# A nanobody against a Lichenihabitans methyltransferase

A proline on a strand near the target's C terminus lies in the middle of this binding site, with helical leucines to one side and a glutamate nearby. The target is a protein-L-isoaspartate O-methyltransferase family protein from Lichenihabitans, possibly a single domain of it, and the binder is a nanobody. All structures and binding outcomes here are computer predictions based on a modelled interface, not measurements.

Target sequence: MTWSLPPGIVDRDDPERRSAEATASFLLRLRASGIRDLALLRAMEAVPRAIFVPHRYADLAGRDIALPIGCGQTMPEPSFVASVLEALSCTPQCRVLEVGAGTGYTTAILSRLVRDVVAMERFQDLAIEACARLDRLGITNATIDWEDGLDPHQKLGSFDRIVVHAGLDEAPLSLLGRLAPGGTLIYAENLASTQERRRSQTLMRITLDRDGGPLETAIRPSRLQGACKGRSAVL

Starting nanobody: EVQLQASGGGLVQAGGSLRLSCAASRSISDFNQFGWYRQAPGKQRELVASILRGNFEYYPDSVKGRFAISRDNAENTVYLQMNSLKPEDTAVYYCNTISRDGEQFWGQGTQVTVSS

Backbone model:
Amino acid sequence: MTWSLPPGIVDRDDPERRSAEATASFLLRLRASGIRDLALLRAMEAVPRAIFVPHRYADLAGRDIALPIGCGQTMPEPSFVASVLEALSCTPQCRVLEVGAGTGYTTAILSRLVRDVVAMERFQDLAIEACARLDRLGITNATIDWEDGLDPHQKLGSFDRIVVHAGLDEAPLSLLGRLAPGGTLIYAENLASTQERRRSQTLMRITLDRDGGPLETAIRPSRLQGACKGRSAVL
Amino acid sequence: EVQLQASGGGLVQAGGSLRLSCAASRSISDFNQFGWYRQAPGKQRELVASILRGNFEYYPDSVKGRFAISRDNAENTVYLQMNSLKPEDTAVYYCNTISRDGEQFWGQGTQVTVSS
């Protein structure tokens, strides 16, 4: 026989109930922002953001806000991450190259959506910490290498999906050469400065169409940090 | 909104060359990509060259090595250099562009006729 609270009484302080309510609220905010991909929503439900944020921001992990992380970097808000991944349009058969793994949050979400992920992070401390988080979560189909990821080793072959989490001044030609037929590449393009208030940056998608030709379209505004070549052992 | 004007078509013997031009009514740096398509009588329109903002070029196998797309941002013009022309290259050639929002704009066609 199970014992429970009297009928009609809800224990609002139950930690598991509060966690479930926070998760449901998080998913509702993602849907309100326009995210419709059910597989993506399930993957984001399964990957708690709190594991990937710095401890001092743990109470903000459920909020749709960007947060500062180590090495002077920033992790984007969950709705932006979701919009990027929805536009990437992954399938369980995809092999993904991720440039700019950061905390490993997006890497962990991708690991639930695709066959395998090769992720690259130029900052050594971020790569080490992200690897540790993936290990703690038991993720075996994703790797994080300490590399800038802008010209990946030829032995890695081709990828069905490529995502670059950094601003670039132009389409990344070397990464395009690694895109498999029918593939999709997403990157953020820095636009030339104007006399307006601030520089703008746009999330771009390149797809290979049914004729094998590329099609590039803009998806949304973005504010990712700029890419740098090379590895960094320090902040 | 952009207006595209294709020109440079004509009659040429097999093995010859032609250069098509596609002049844009505004800066071509505002657009994600440009393409050249062709349509022969009774056939569907097909892509023969594409150039992205980052200068990535694409060609189908039927023209690879013979056709070259290029652009001149200062003159707001995109070119198609067609070499080693064959009678099967005979078609009306169209240029197009795709805006940053994904909207396509098409130029009027220019006739290319390759005699055997």

Residues are numbered sequentially along each chain, not by an antibody scheme. The proline is target P214, and the nanobody's S50, L52 and Y58 gather around it. In CDR1, N32 and Q33 hydrogen-bond to the backbone of the same strand. In CDR2, F56 rests on target L173 and L176, while R53 pairs with target E189. CDR3 contributes I98, against target L215, and R100.

Each mutant carries one or more swaps in the nanobody and is compared with the template, meaning the best design up to that point.

## The glutamate and the leucine patch

The first mutant, R100T, is predicted to bind far more weakly. In the template, R100 forms a salt bridge with target E189, lies against M204 and makes a backbone-to-backbone hydrogen bond with A218. With threonine, the model cannot place the nanobody reliably. Threonine could still offer the backbone bond, so the likely losses are arginine's positive charge and the long aliphatic stem that covers the methionine. R100 stays.

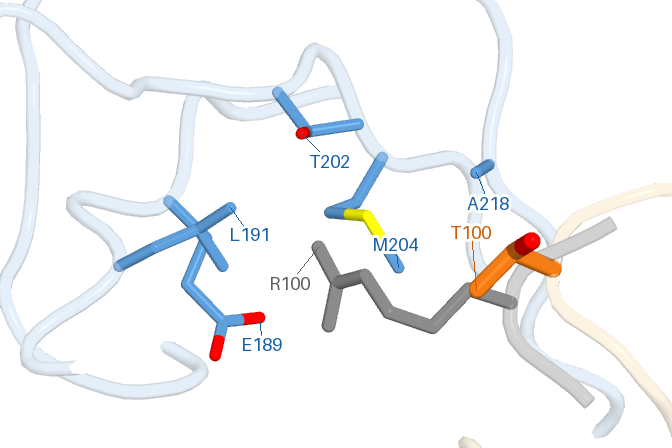
R100T near target E189, M204 and A218, with the old side chain in gray, the new one in orange and target residues in blue. Here and below, any dashes link polar atoms that lie close in one sampled model; some don't hold up in repeat predictions, and the text doesn't count them.

F56V is predicted to impair binding severely. The phenylalanine ring covers target L173 and L176, and the valine mutant has no dependable docked arrangement. Valine is hydrophobic too, but probably too short to span these leucines. The swap is dropped.

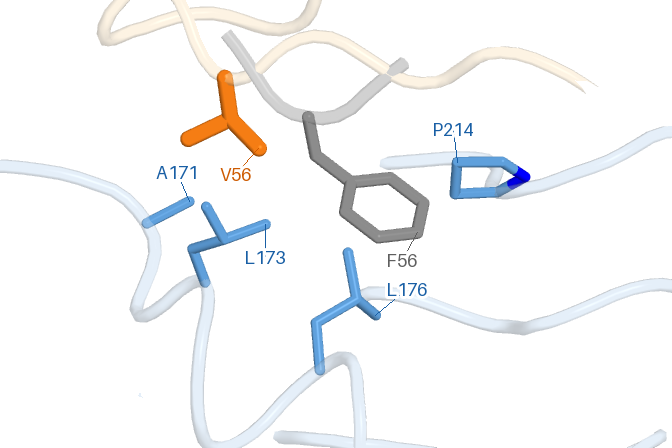
F56V beside target L173, L176 and P214.

With F56Y, the nanobody is predicted to bind more tightly. Tyrosine keeps the contacts with both leucines and also reaches target P214. A slightly longer aromatic side chain seems to connect the helical patch with the strand, and no hydrogen bond from its hydroxyl is evident. Y56 enters the template.

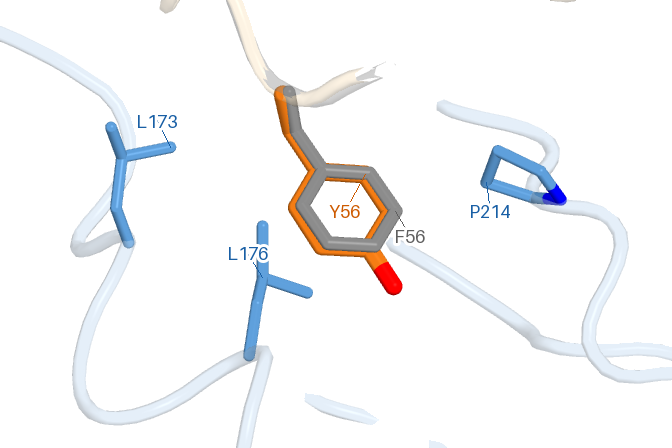
F56Y with target L173, L176 and P214.

## The strand backbone and the CDR2 loop

N32T is predicted to improve binding. Like asparagine, threonine hydrogen-bonds to the backbone of target E216 and rests against that residue, so the contacts do not explain the gain. Its compact, branched side chain may hold the polar group in place more readily. T32 is carried forward alongside Y56.

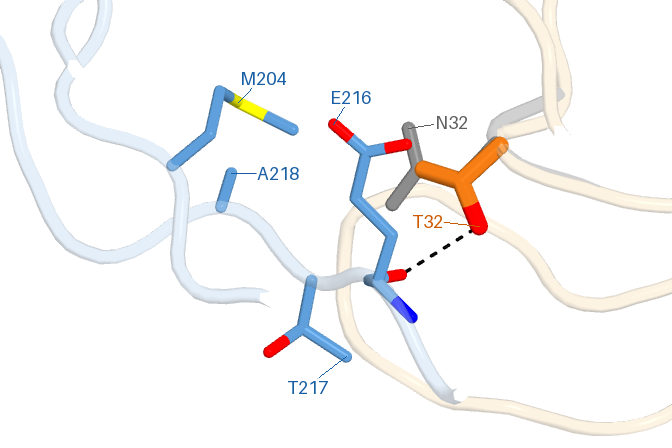
N32T beside target M204, E216, T217 and A218.

Combining T32V with Y56L is predicted to weaken binding sharply, and no credible complex emerges. Valine has threonine's shape but lacks a hydroxyl to offer the backbone of target E216. Leucine removes the flat ring that lies across L173, L176 and P214. Either loss could be responsible, and neither swap is kept.

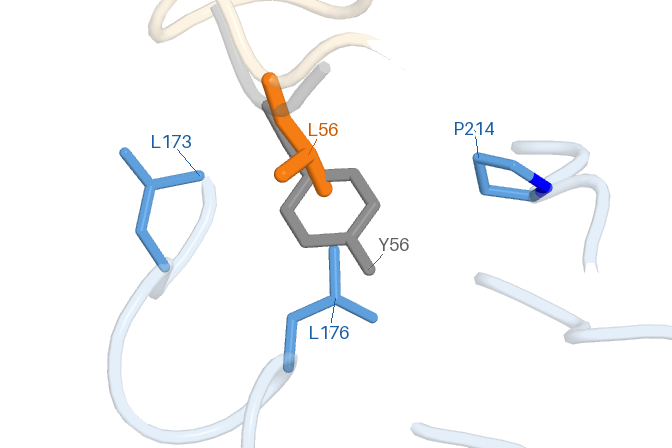
Y56L, from the T32V/Y56L mutant, with target L173, L176 and P214.

The N55S mutant is predicted to bind more weakly. Both asparagine and serine only graze target L173, leaving the decline unexplained by contacts. N55 follows a glycine in the CDR2 loop and might help shape the turn that presents residue 56. The template retains it.

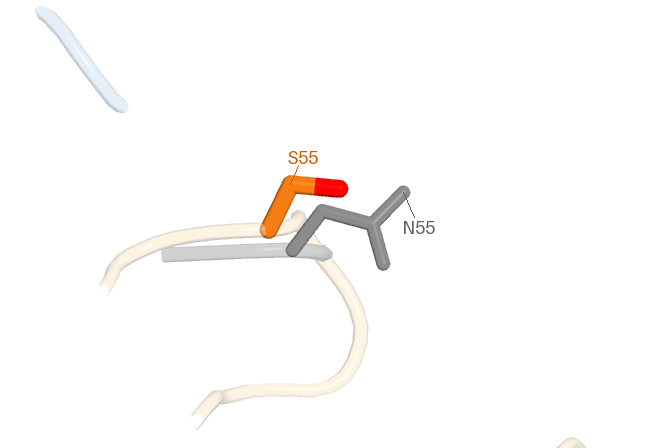
N55S, with no target residue near enough to be drawn.

For L52I, the prediction is a large loss of binding. L52 nestles against target I206 and P214, whereas the isoleucine mutant finds no convincing position on the target. The two side chains are isomers, which points to shape. Isoleucine branches next to the backbone and may crowd its neighbours while missing the space that leucine fills. L52 remains.

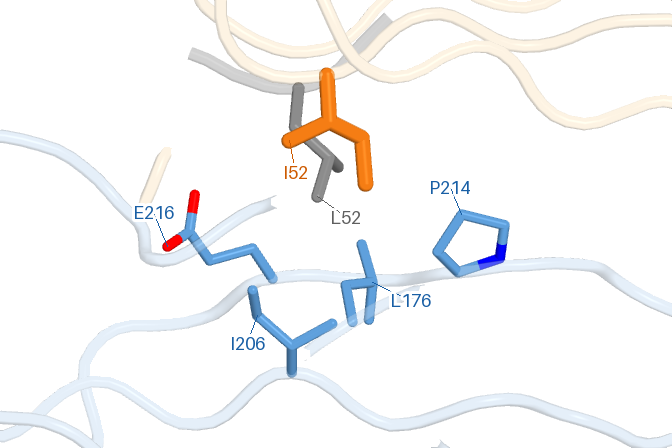
L52I among target L176, I206, P214 and E216.

## Along the length of the strand

T32Y together with D101Y is predicted to impair binding greatly, leaving the placement of the nanobody uncertain. In the template, T32 sits against target E216 and bonds to its backbone, while D101 merely brushes T217. A tyrosine at 32 may be too bulky for so close an approach, but its effect cannot be separated from that of the new ring at 101. Both swaps are discarded.

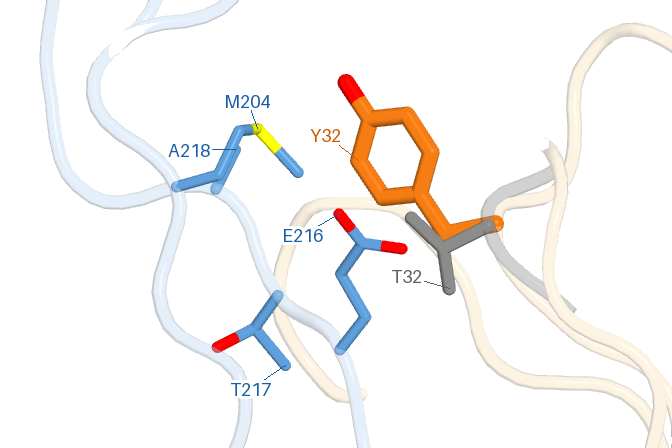
T32Y, from the T32Y/D101Y mutant, near target M204, E216, T217 and A218.

A mutant carrying Y58R and R100V is predicted to bind much more weakly. Y58 lies along target D211, G212, G213 and P214 and hydrogen-bonds to the D211 backbone. Glycines leave the main chain exposed, offering a surface well suited to a flat ring. The mutant gives up that ring as well as the R100 salt bridge to E189, and yields no trustworthy complex. Since R100T alone is so damaging, valine at 100 could account for the result, and the cost of Y58R remains unknown. The template is unchanged.

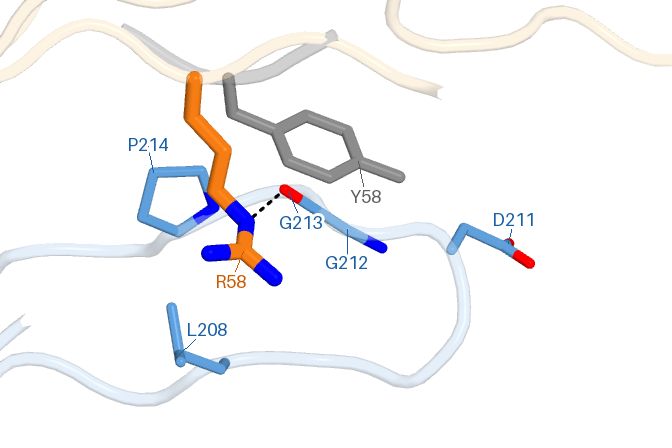
Y58R, from the Y58R/R100V mutant, beside target D211, G212, G213 and P214.

## The helical face

Pairing G54A with Y56W is predicted to improve binding. Tryptophan keeps the contacts with target L173 and L176 and adds G177, while giving up tyrosine's contact with P214. Binder S50 also loses touch with that proline. Residue 54 only skims A171 and L173, whether it is glycine or alanine.

The broad indole may cover the helical patch more fully, and alanine may stiffen the loop, but the gain belongs to the pair because neither swap is tested alone. The template now carries T32, A54 and W56.

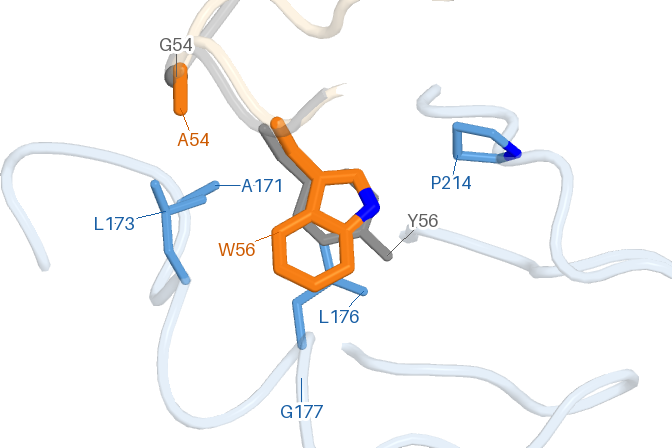
Y56W and G54A with target A171, L173, L176, G177 and P214.

## CDR1 against the middle of the strand

Q33N with E103R is predicted to impair binding. Q33 hydrogen-bonds to the backbone of target P214 and E216 and leans on L215, and asparagine preserves all of this here. Residue 103 makes no persistent contact with the target before or after its charge is reversed. The contacts offer no explanation, and the pair is set aside.

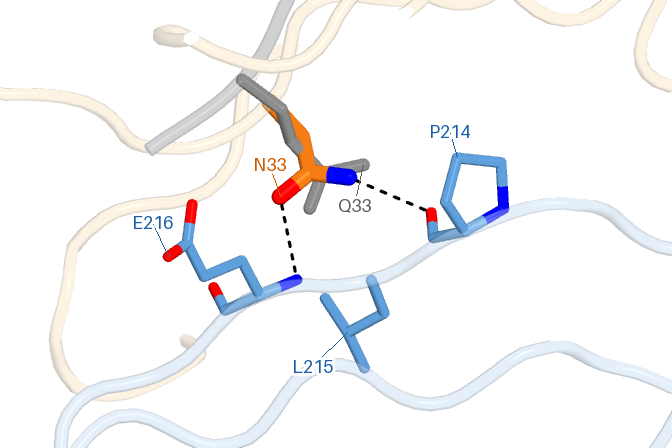
Q33N, from the Q33N/E103R mutant, with target P214, L215 and E216.

On its own, Q33N is also predicted to bind more weakly than the template, so E103R is not needed to produce a decline. Asparagine keeps target L215 and the bond to E216 but loses the bond to P214, while binder W56 picks up a contact with the proline. Because the P214 bond survives in the preceding mutant, its loss cannot be the whole story. An amide on a stem one methylene shorter may simply reach the strand less comfortably. Q33 is retained.

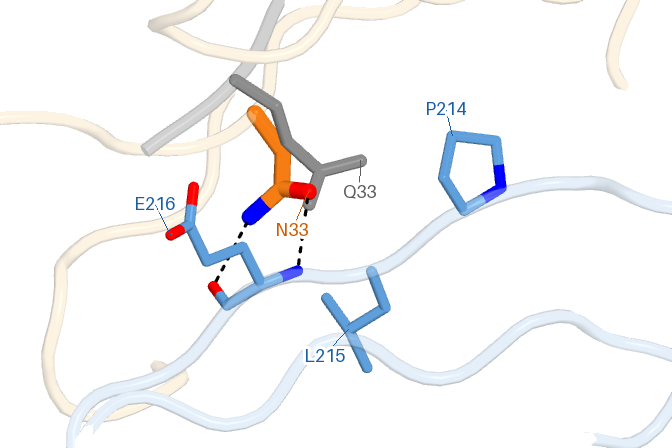
Q33N alone, facing target P214, L215 and E216.

The Q33F swap is predicted to impair binding drastically, and the model settles on no reliable complex. Phenylalanine could in principle lie against target L215, but its side chain cannot replace glutamine's hydrogen bonds to P214 and E216. It probably also crowds backbone groups that need a polar partner. The template keeps its glutamine.

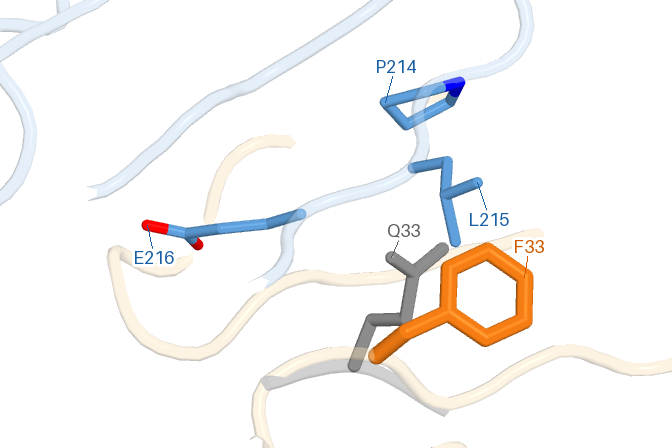
Q33F, overlaid on the template's pose, with target P214, L215 and E216.

When Q33N is joined by S99D, predicted binding falls steeply. N33 retains the bonds to target P214 and E216 and the contact with L215, and residue 99 only brushes E216 as either serine or aspartate. The drop is larger than with Q33N alone, which implicates S99D in this background. Repulsion between the new carboxylate and E216 is a plausible cause, although the contacts do not establish it. Neither swap is adopted.

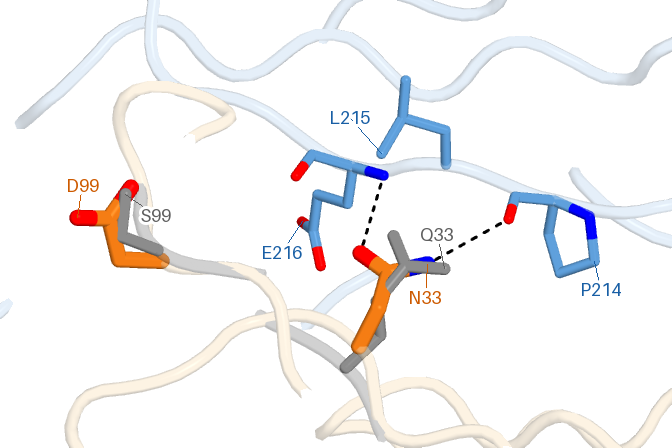
The Q33N/S99D mutant near target P214, L215 and E216.

## The hydrophobic surface between helix and strand

L52M combined with W56Y is predicted to bind far more weakly. Methionine keeps leucine's contacts with target I206 and P214 and extends to L176 and E216. Tyrosine stays on L173 and L176 but trades G177 for P214. Touching more of the target evidently need not mean fitting it better. Tyrosine serves well in earlier templates, so suspicion falls on the long, flexible methionine, though giving up tryptophan may contribute. L52 and W56 both stay.

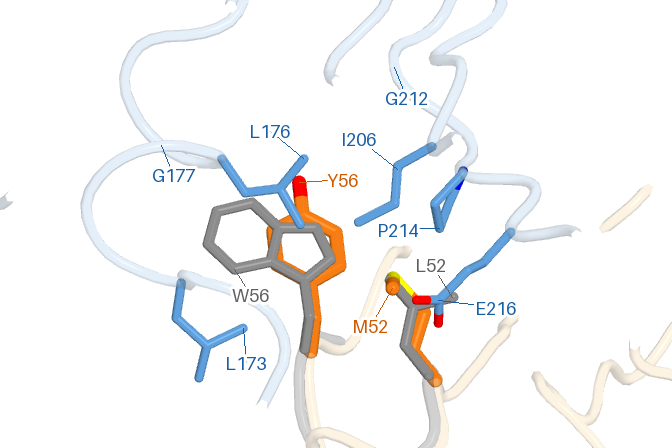
W56Y and L52M among target L173, L176, G177, I206, P214 and E216.

With W56I, predicted binding is greatly impaired. The indole's coverage of target L173, L176 and G177 is gone, and the nanobody can no longer be docked with confidence. Like valine, isoleucine offers a branched hydrocarbon where this patch appears to need a broad, flat face. The swap is not kept.

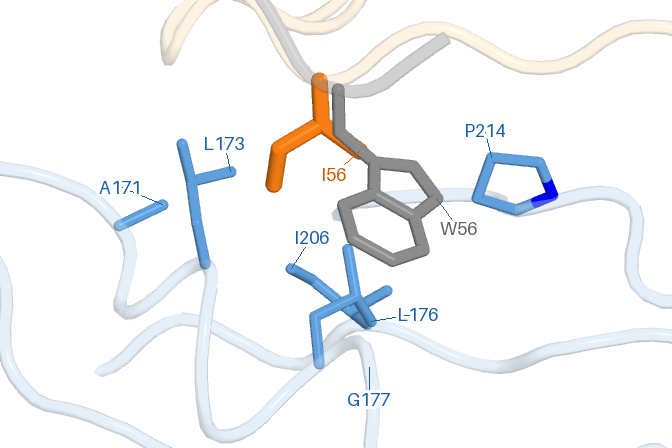
W56I near target L173, L176, G177 and P214.

## What the site asks of a binder

The best design carries N32T, G54A and F56W relative to the start. It is predicted to bind far more tightly than the starting nanobody, and its interface is modelled with confidence.

Final nanobody: EVQLQASGGGLVQAGGSLRLSCAASRSISDFTQFGWYRQAPGKQRELVASILRANWEYYPDSVKGRFAISRDNAENTVYLQMNSLKPEDTAVYYCNTISRDGEQFWGQGTQVTVSS

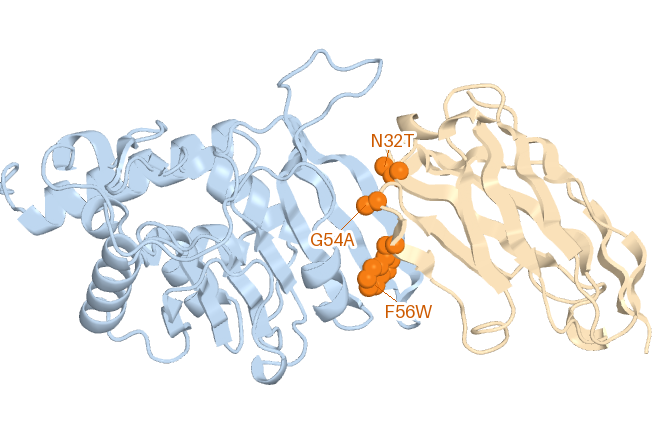
The whole final complex, with the target in pale blue, the binder in pale orange and the side chains that differ from the start as orange spheres.

The predictions favor an aromatic residue at binder position 56, over target L173 and L176. Tyrosine does better than phenylalanine, and tryptophan accompanied by A54 does best. Beside it, they favor leucine at 52 against target I206 and P214, and asparagine over serine at 55.

Along the target strand, they favor polar side chains of the right length: threonine at 32 for the E216 backbone, and glutamine at 33 for the backbone of P214 and E216. Arginine is preferred at 100, where it reaches both target E189 and M204. Binder R53 on E189, Y58 along D211 to P214, and I98 on L215 complete the modelled interface, although none is tested alone.

The swaps to avoid, by these predictions, are branched aliphatic residues at 56, isoleucine and possibly methionine at 52, a shorter amide or a phenyl ring at 33, a short uncharged side chain at 100, and probably an acid at 99 beside target E216.